An aspartate on one helix sits at the heart of this binding site, where the starting nanobody meets it with arginine and tyrosine side chains. The target is an aryl-sulfate sulfotransferase from Hyphomicrobiales, possibly a single domain of it. None of these binders has been made or assayed, so every structure and binding effect is a computed prediction.

Target sequence: MTSALKKRSAIIGGQKSSVSLEDDFWNAFVEIADARQMTLSDLLTAIDDKRRNGNLSSAVRVFVLQEVLAGRLGPKPAEPPPRRYRRVSASLDL

Starting nanobody sequence: DVQLQASGGGSVQAGGSLRLSCVASQNLDDMVILGWYRQVPGSQRERVALIFDDYKSYAGSVEGRFTISRDNAKNSIYLQMNNLKPEDSAVYYCRATDDKIYWGQGTQVTVSS

Structure prediction before any mutation:
Amino acid sequence: MTSALKKRSAIIGGQKSSVSLEDDFWNAFVEIADARQMTLSDLLTAIDDKRRNGNLSSAVRVFVLQEVLAGRLGPKPAEPPPRRYRRVSASLDL
Amino acid sequence: DVQLQASGGGSVQAGGSLRLSCVASQNLDDMVILGWYRQVPGSQRERVALIFDDYKSYAGSVEGRFTISRDNAKNSIYLQMNNLKPEDSAVYYCRATDDKIYWGQGTQVTVSS
Repeated sequence: MTSALKKRSAIIGGQKSSVSLEDDFWNAFVEIADARQMTLSDLLTAIDDKRRNGNLSSAVRVFVLQEVLAGRLGPKPAEPPPRRYRRVSASLDL
Repeated sequence: DVQLQASGGGSVQAGGSLRLSCVASQNLDDMVILGWYRQVPGSQRERVALIFDDYKSYAGSVEGRFTISRDNAKNSIYLQMNNLKPEDSAVYYCRATDDKIYWGQGTQVTVSS
């Protein structure tokens, strides 16, 4: 597992911003964006609009943690299964 | 804008293999989310596989049988489908997610018993 941050630029709310996340957080974020049929920029914008404090990278980490705790992302116990998407999801259309 | 051209579908007996290809009109970088989806008439498209940078993910129903890959030199992604089953019959679509979500046209896969 790498702890190295990877910086990416995105247009968020009409302004250029950057987000730095470790690979595991980026990969989880990608899974969530794909499951919601959103671009990374759209999901980042939604997180930024809802969170008014802290930096954006921190808000994204918290968002990913909340998705995992809610059971919307993560491997099955007992054996390390391949990742899979839950059938029950809310659609975001942005 | 990115255009995607999917190909490689066809008819095959159960237990057989097919390889789908999808060629993009522009260079694909590591920040684009690429994937394969499939649709049976009367149902919504379901995700089959995705690739982002070095990360790959599969639907549970295809895990261990299907493999997604990319060849950046050819602006292409592939879906190797092994041990095909009749329930894999569908129209398969490739998808790229960058500034927008882009879809390819479908390619039909038919698996007979």

Numbering runs sequentially along each chain, not by an antibody scheme. The aspartate is target D34, which forms salt bridges with binder R47 and R95 and a hydrogen bond with binder Y37. Nearby on the target lie the acidic E31, the nonpolar V30 and L40, a loop from Q37 to T39, and the strand residues R8 and I11. Each step mutates the best design so far and is compared with it.

Step 1 is L50K/F52Y, in CDR2. L50 rests against target D34, and F52 against target R8, V30 and L40. The variant is predicted to bind much more weakly and is discarded. No reliable pose emerges. Lysine could in principle pair with the aspartate, but it may crowd an area already served by the binder's arginines.

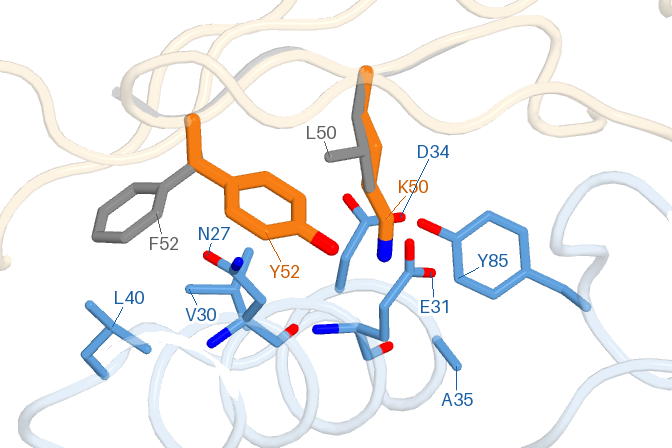
L50K/F52Y is laid onto the earlier pose near target V30, E31, D34 and L40, with old side chains gray, new ones orange and target residues blue. Here and below, any dashes link polar atoms that lie close in one sampled model; the text follows the consensus of the predictions, so the two can differ.

Step 2, L50Q/R95N, replaces the same leucine and the CDR3 arginine that pairs with target D34. The mutations are expected to hurt badly, and are dropped. The model cannot place this binder with confidence. Asparagine is short and neutral, so a lost salt bridge is a plausible cause, though glutamine may contribute.

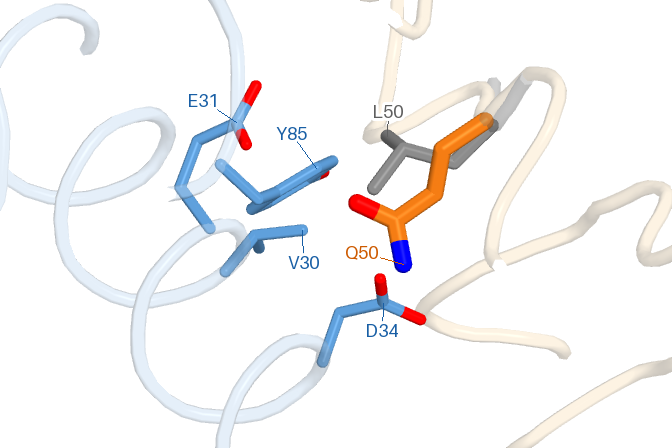
L50Q is laid onto the earlier pose beside target V30, E31 and D34.

Step 3 combines Y58W/R95H. Y58 in CDR2 has no lasting target contact, while R95 supplies the bridge to target D34. A large loss of binding is predicted, so the starting design stays. The pose is again uncertain. Histidine, mostly uncharged and shorter than arginine, probably cannot sustain the bridge.

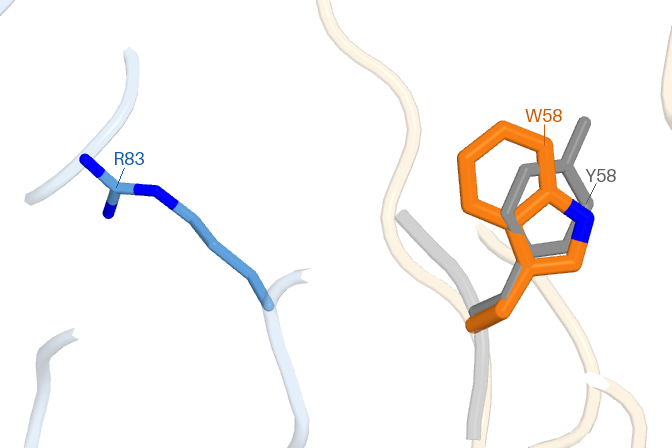
Y58W is laid onto the earlier pose with target R83.

Step 4 makes D99T/I101F in CDR3, where D99 only grazes target T39 and I101 lies against target Q37. The pair is predicted to boost binding and becomes the best design so far. In a shifted pose, T99 contacts target I11, F101 spreads across target Q37, M38 and T39, and binder R95 gains a hydrogen bond to that Q37. The broad ring likely covers the loop better, and threonine suits a nonpolar neighbor better than aspartate does, but their shares cannot be separated.

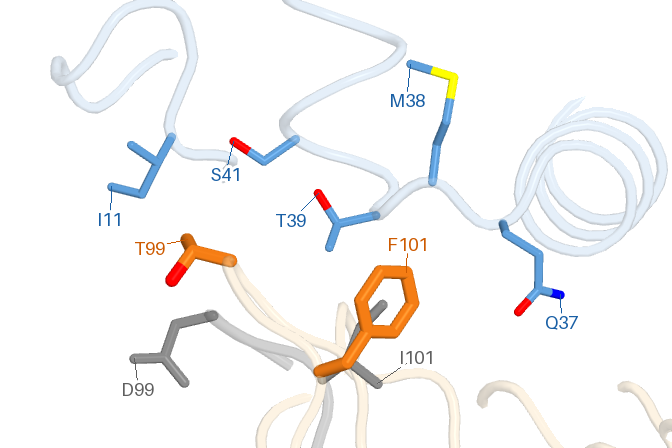
D99T/I101F is shown with target I11, Q37, M38 and T39.

Step 5 introduces F52D/D98T. F52 now lies among target R8, W26, V30 and L40, and D98 in CDR3 brushes target T39, L40 and S41. Binding is predicted to diminish sharply, and neither mutation is kept. No dependable pose results. Aspartate probably strips away ring packing and puts a charge against a largely hydrophobic patch.

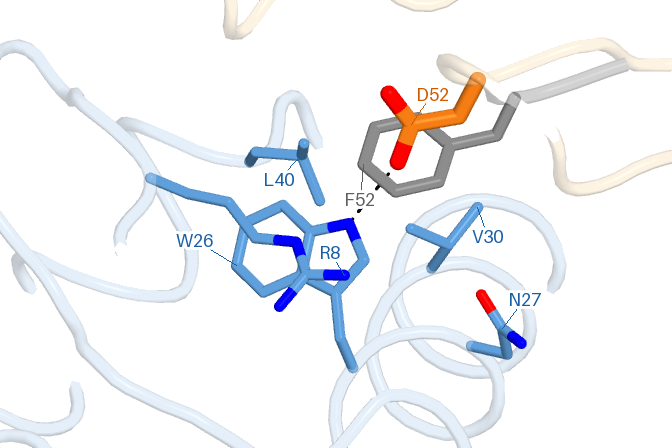
F52D is shown among target R8, W26, V30 and L40.

Step 6, D53S/S57N, alters polar positions in CDR2. D53 forms salt bridges with target K6 and R8, and S57 hydrogen-bonds to target E31. This variant is predicted to bind far more weakly and is set aside. Its placement is unresolved. Serine removes the charge facing the basic residues, and asparagine may be too bulky to copy the hydrogen bond of S57.

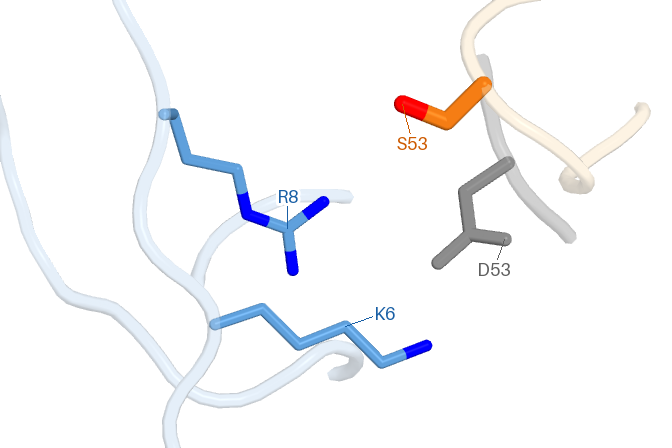
D53S is shown beside target K6 and R8.

Step 7 is M31L/F52Y. M31 in CDR1 contacts target R8, W26 and L40, which F52 also touches along with target V30. The change is expected to hurt and is not retained. The pose moves, L31 makes no stable contact, and Y52 lies against target W26, N27 and V30, hydrogen-bonding to the side chain and backbone of N27. Binder D30 and D53 lose their bonds to target R8, which may outweigh the new ones.

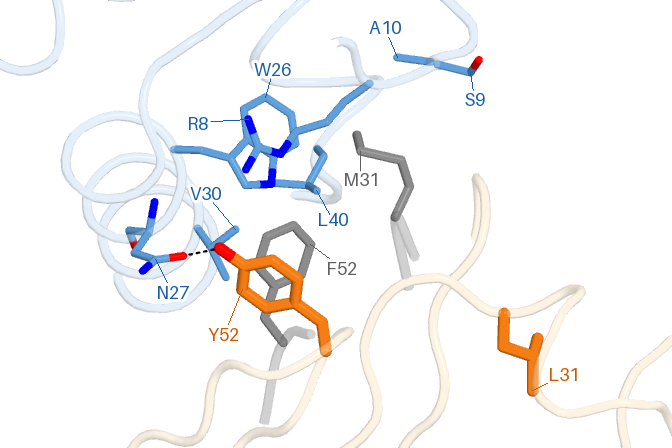
M31L/F52Y is shown with target R8, W26, N27, V30 and L40.

Step 8 tries D30E/D53Q. D30 in CDR1 holds target R8 through a salt bridge and a backbone hydrogen bond, while D53 bridges to target K6 and R8. The predicted effect is a steep drop in binding, so both aspartates remain. In the shifted pose, E30 disengages and Q53 offers only a hydrogen bond to target R8. Binder M31 also leaves target L40, and binder F52 leaves target R8. Weaker charge pairing seems to loosen the neighboring packing.

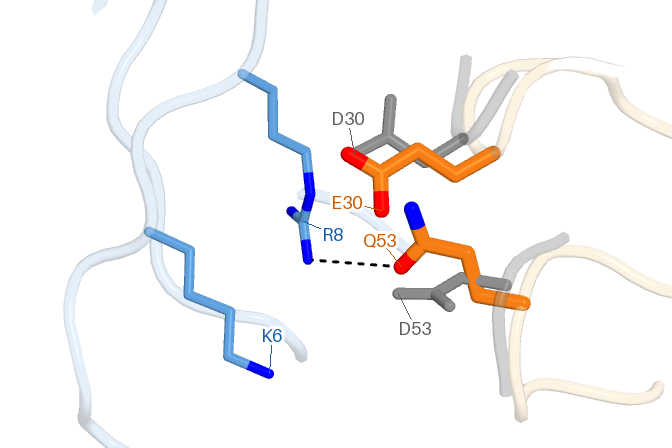
D30E/D53Q is shown with target K6 and R8.

Step 9 applies R95E/F101S. R95 bonds to target D34 and Q37, and F101 covers the target loop from Q37 to T39. These mutations are predicted to diminish binding greatly and are rejected. The model finds no convincing pose. Glutamate would repel the target aspartate, and serine is probably too small to cover the loop.

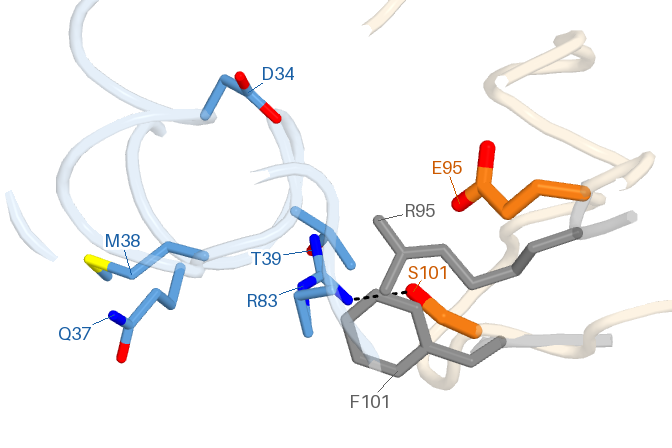
R95E/F101S is shown with target D34, Q37, M38 and T39.

Step 10, D53M/S57T, returns to the binder's partners for target K6 and R8 (D53) and target E31 (S57). Much weaker binding is predicted, and the best design so far stands. The pose cannot be trusted. Threonine keeps a hydroxyl, whereas methionine cannot pair with a charge, so the lost aspartate is the likelier cause, although it is not isolated.

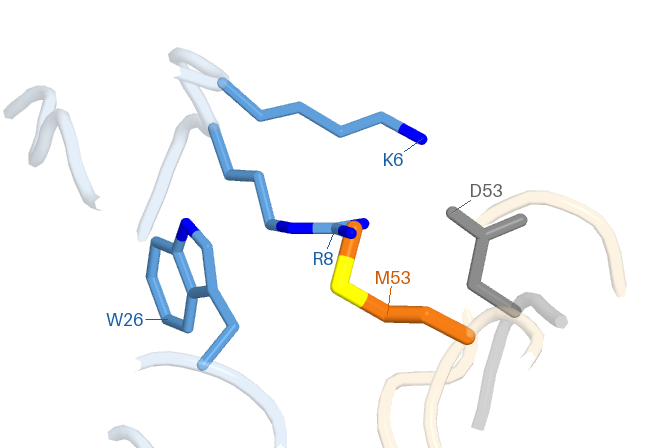
D53M is laid onto the earlier pose near target K6, R8 and W26.

Step 11 makes V32D/K100G. V32 in CDR1 has no persistent target contact, and K100 in CDR3 just reaches target T39. The variant is predicted to bind much more tightly and becomes the best design so far. As the pose shifts, D32 forms a salt bridge with target R8 and lies against target L40, while binder D30 and M31 release that arginine. Binder L50 gains contact with target V30, and G100 stays marginal. Position 32 may be a better place from which to engage the arginine, though glycine could also help by relaxing CDR3.

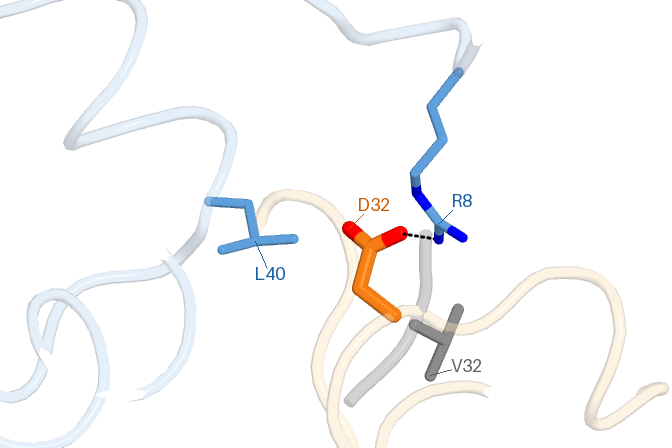
V32D is shown with target R8 and L40.

Step 12 is Y55F/Y58L, in CDR2. Y55 lies against target N27 and E31 and hydrogen-bonds to the glutamate, while Y58 makes no consistent contact. The pair is expected to hurt severely and is not carried forward. The pose shifts, with F55 keeping the packing but lacking the hydrogen bond, and L58 still unengaged. This points to the hydroxyl of Y55, although Y58 could matter by supporting the binder's fold.

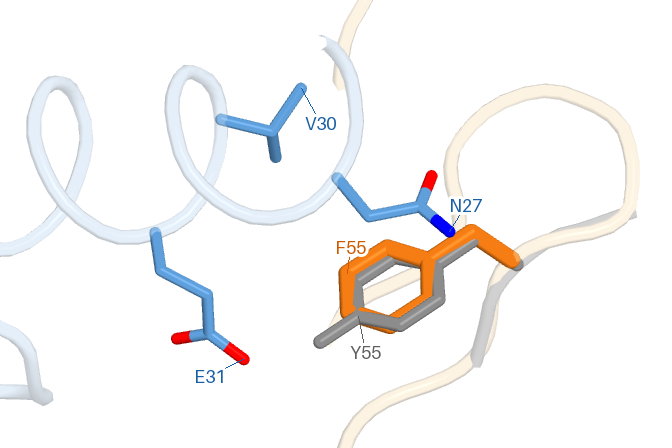
Y55F is shown with target N27, V30 and E31, the old binder laid onto the new pose.

Step 13 pairs F52Y/G100R. F52 sits against target R8, W26, V30 and L40, and G100 skims target T39. Predicted binding is essentially unchanged, so the best design so far is kept. Y52 retains the nonpolar contacts and hydrogen-bonds to target W26, while R100 remains peripheral. Binder T97 and T99 gain contacts with target T39 and S41, respectively, but binder D32 and D53 lose their bridges to target R8. Gains and losses appear to cancel.

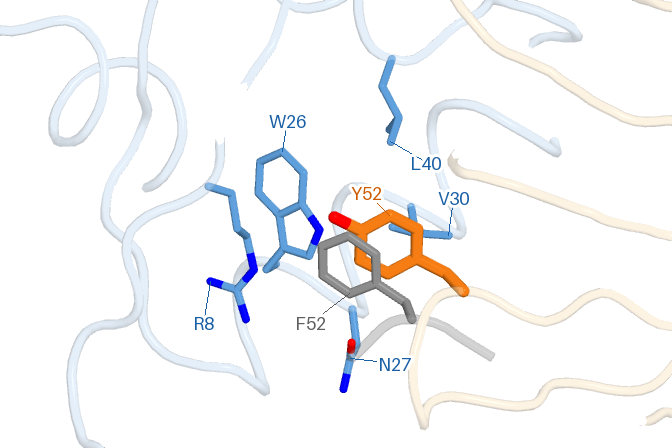
F52Y is shown among target R8, W26, N27, V30 and L40.

Step 14 introduces S57G/Y58P, replacing the serine that hydrogen-bonds to target E31 and the unengaged tyrosine beside it. Binding is predicted to diminish substantially, and the variant is dropped. G57 hardly reaches target E31, P58 rests against it, and binder D32 loses its bridge to target R8. The missing hydroxyl is a likely cost, and proline may also distort the CDR2 backbone.

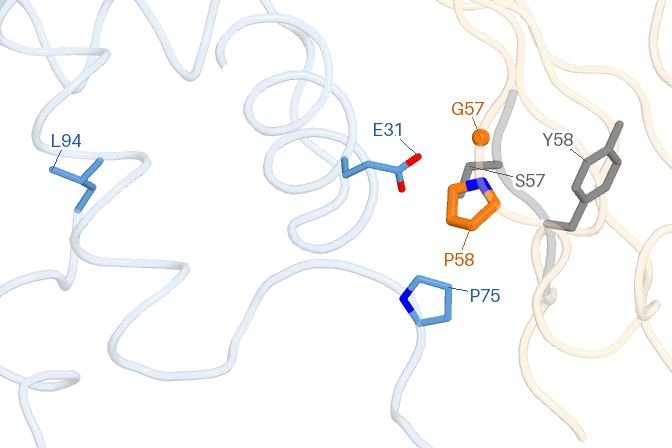
S57G/Y58P is shown with target E31, P75 and L94.

Step 15 is I33S/L50F. I33 in CDR1 contacts target V30 and L40, and L50 contacts target V30 and D34. The result is predicted to bind far more weakly and is discarded. No clear pose is obtained. Serine likely leaves the hydrophobic patch underfilled, while phenylalanine may not fit the leucine's space.

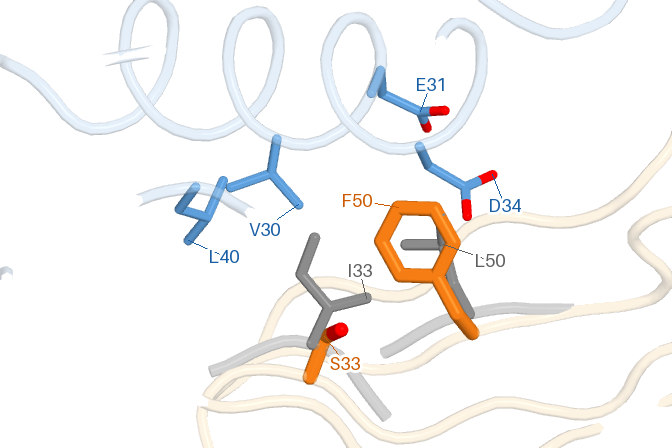
I33S/L50F is shown with target V30, E31, D34 and L40.

Step 16 makes F52Y/T97Y. F52 occupies the patch formed by target R8, W26, V30 and L40, and T97 in CDR3 lightly touches target T39. The mutations are expected to hurt greatly, and neither is adopted. The binder has no well-defined placement. Because F52Y was tolerated in step 13, suspicion falls on the bulk of Y97.

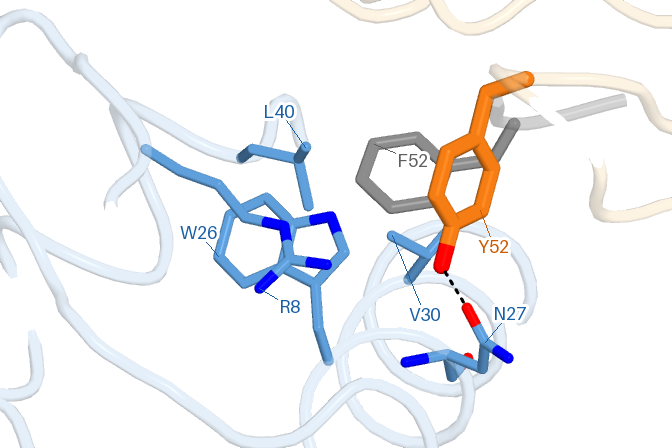
F52Y is shown with target R8, W26, V30 and L40.

Step 17 combines D32L/Y55W. D32 bridges to target R8 and touches target L40, while Y55 lies against target N27 and E31, hydrogen-bonding to the latter. A large decline in binding is predicted, so the variant is rejected. Its pose is indeterminate. Leucine forfeits the charge and tryptophan the hydroxyl, and either loss could be responsible.

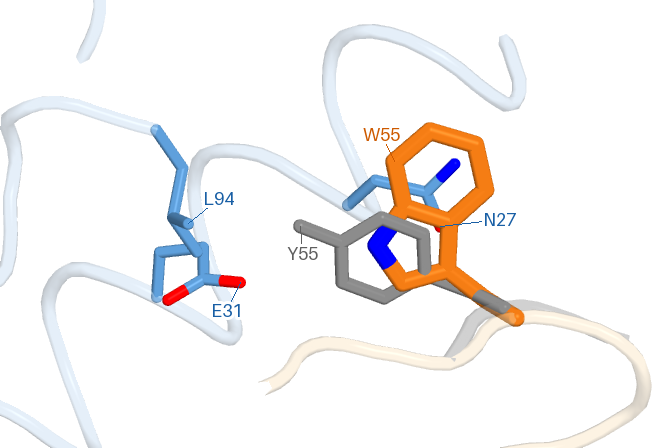
Y55W is laid onto the earlier pose near target N27 and E31.

The best design overall comes from step 11 and carries V32D/D99T/K100G/I101F. It is predicted to bind much more tightly than the start, with moderate confidence in the modelled interface.

Final nanobody sequence: DVQLQASGGGSVQAGGSLRLSCVASQNLDDMDILGWYRQVPGSQRERVALIFDDYKSYAGSVEGRFTISRDNAKNSIYLQMNNLKPEDSAVYYCRATDTGFYWGQGTQVTVSS

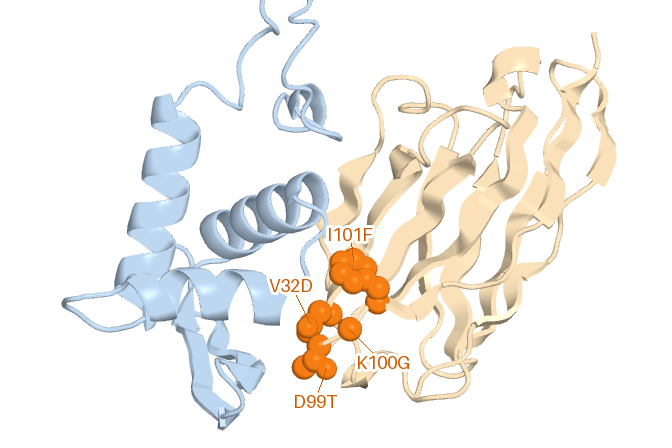
The final complex shows the target in pale blue and the binder in pale orange, with side chains that differ from the start as orange spheres.

For this target, the predictions favor a hydrophobic center bordered by matched charges, though every mutation was assessed with a partner, so individual roles are inferred. Target V30, L40 and W26 call for nonpolar cover from binder I33, L50 and an aromatic ring at 52, where phenylalanine is retained and tyrosine is sometimes tolerated. Target R8 is best met by aspartates at binder positions 32 and 53. Target D34 favors arginine at binder 95, supported by the unvaried Y37 and R47, and target E31 favors the hydroxyls of binder Y55 and S57. In CDR3, phenylalanine at 101 suits the target's Q37 to T39 loop, and threonine at 99 suits target I11. The predictions argue against neutralizing or reversing these charges, removing the hydroxyls, placing small polar side chains in the hydrophobic center, or adding bulk at binder positions 50 and 97.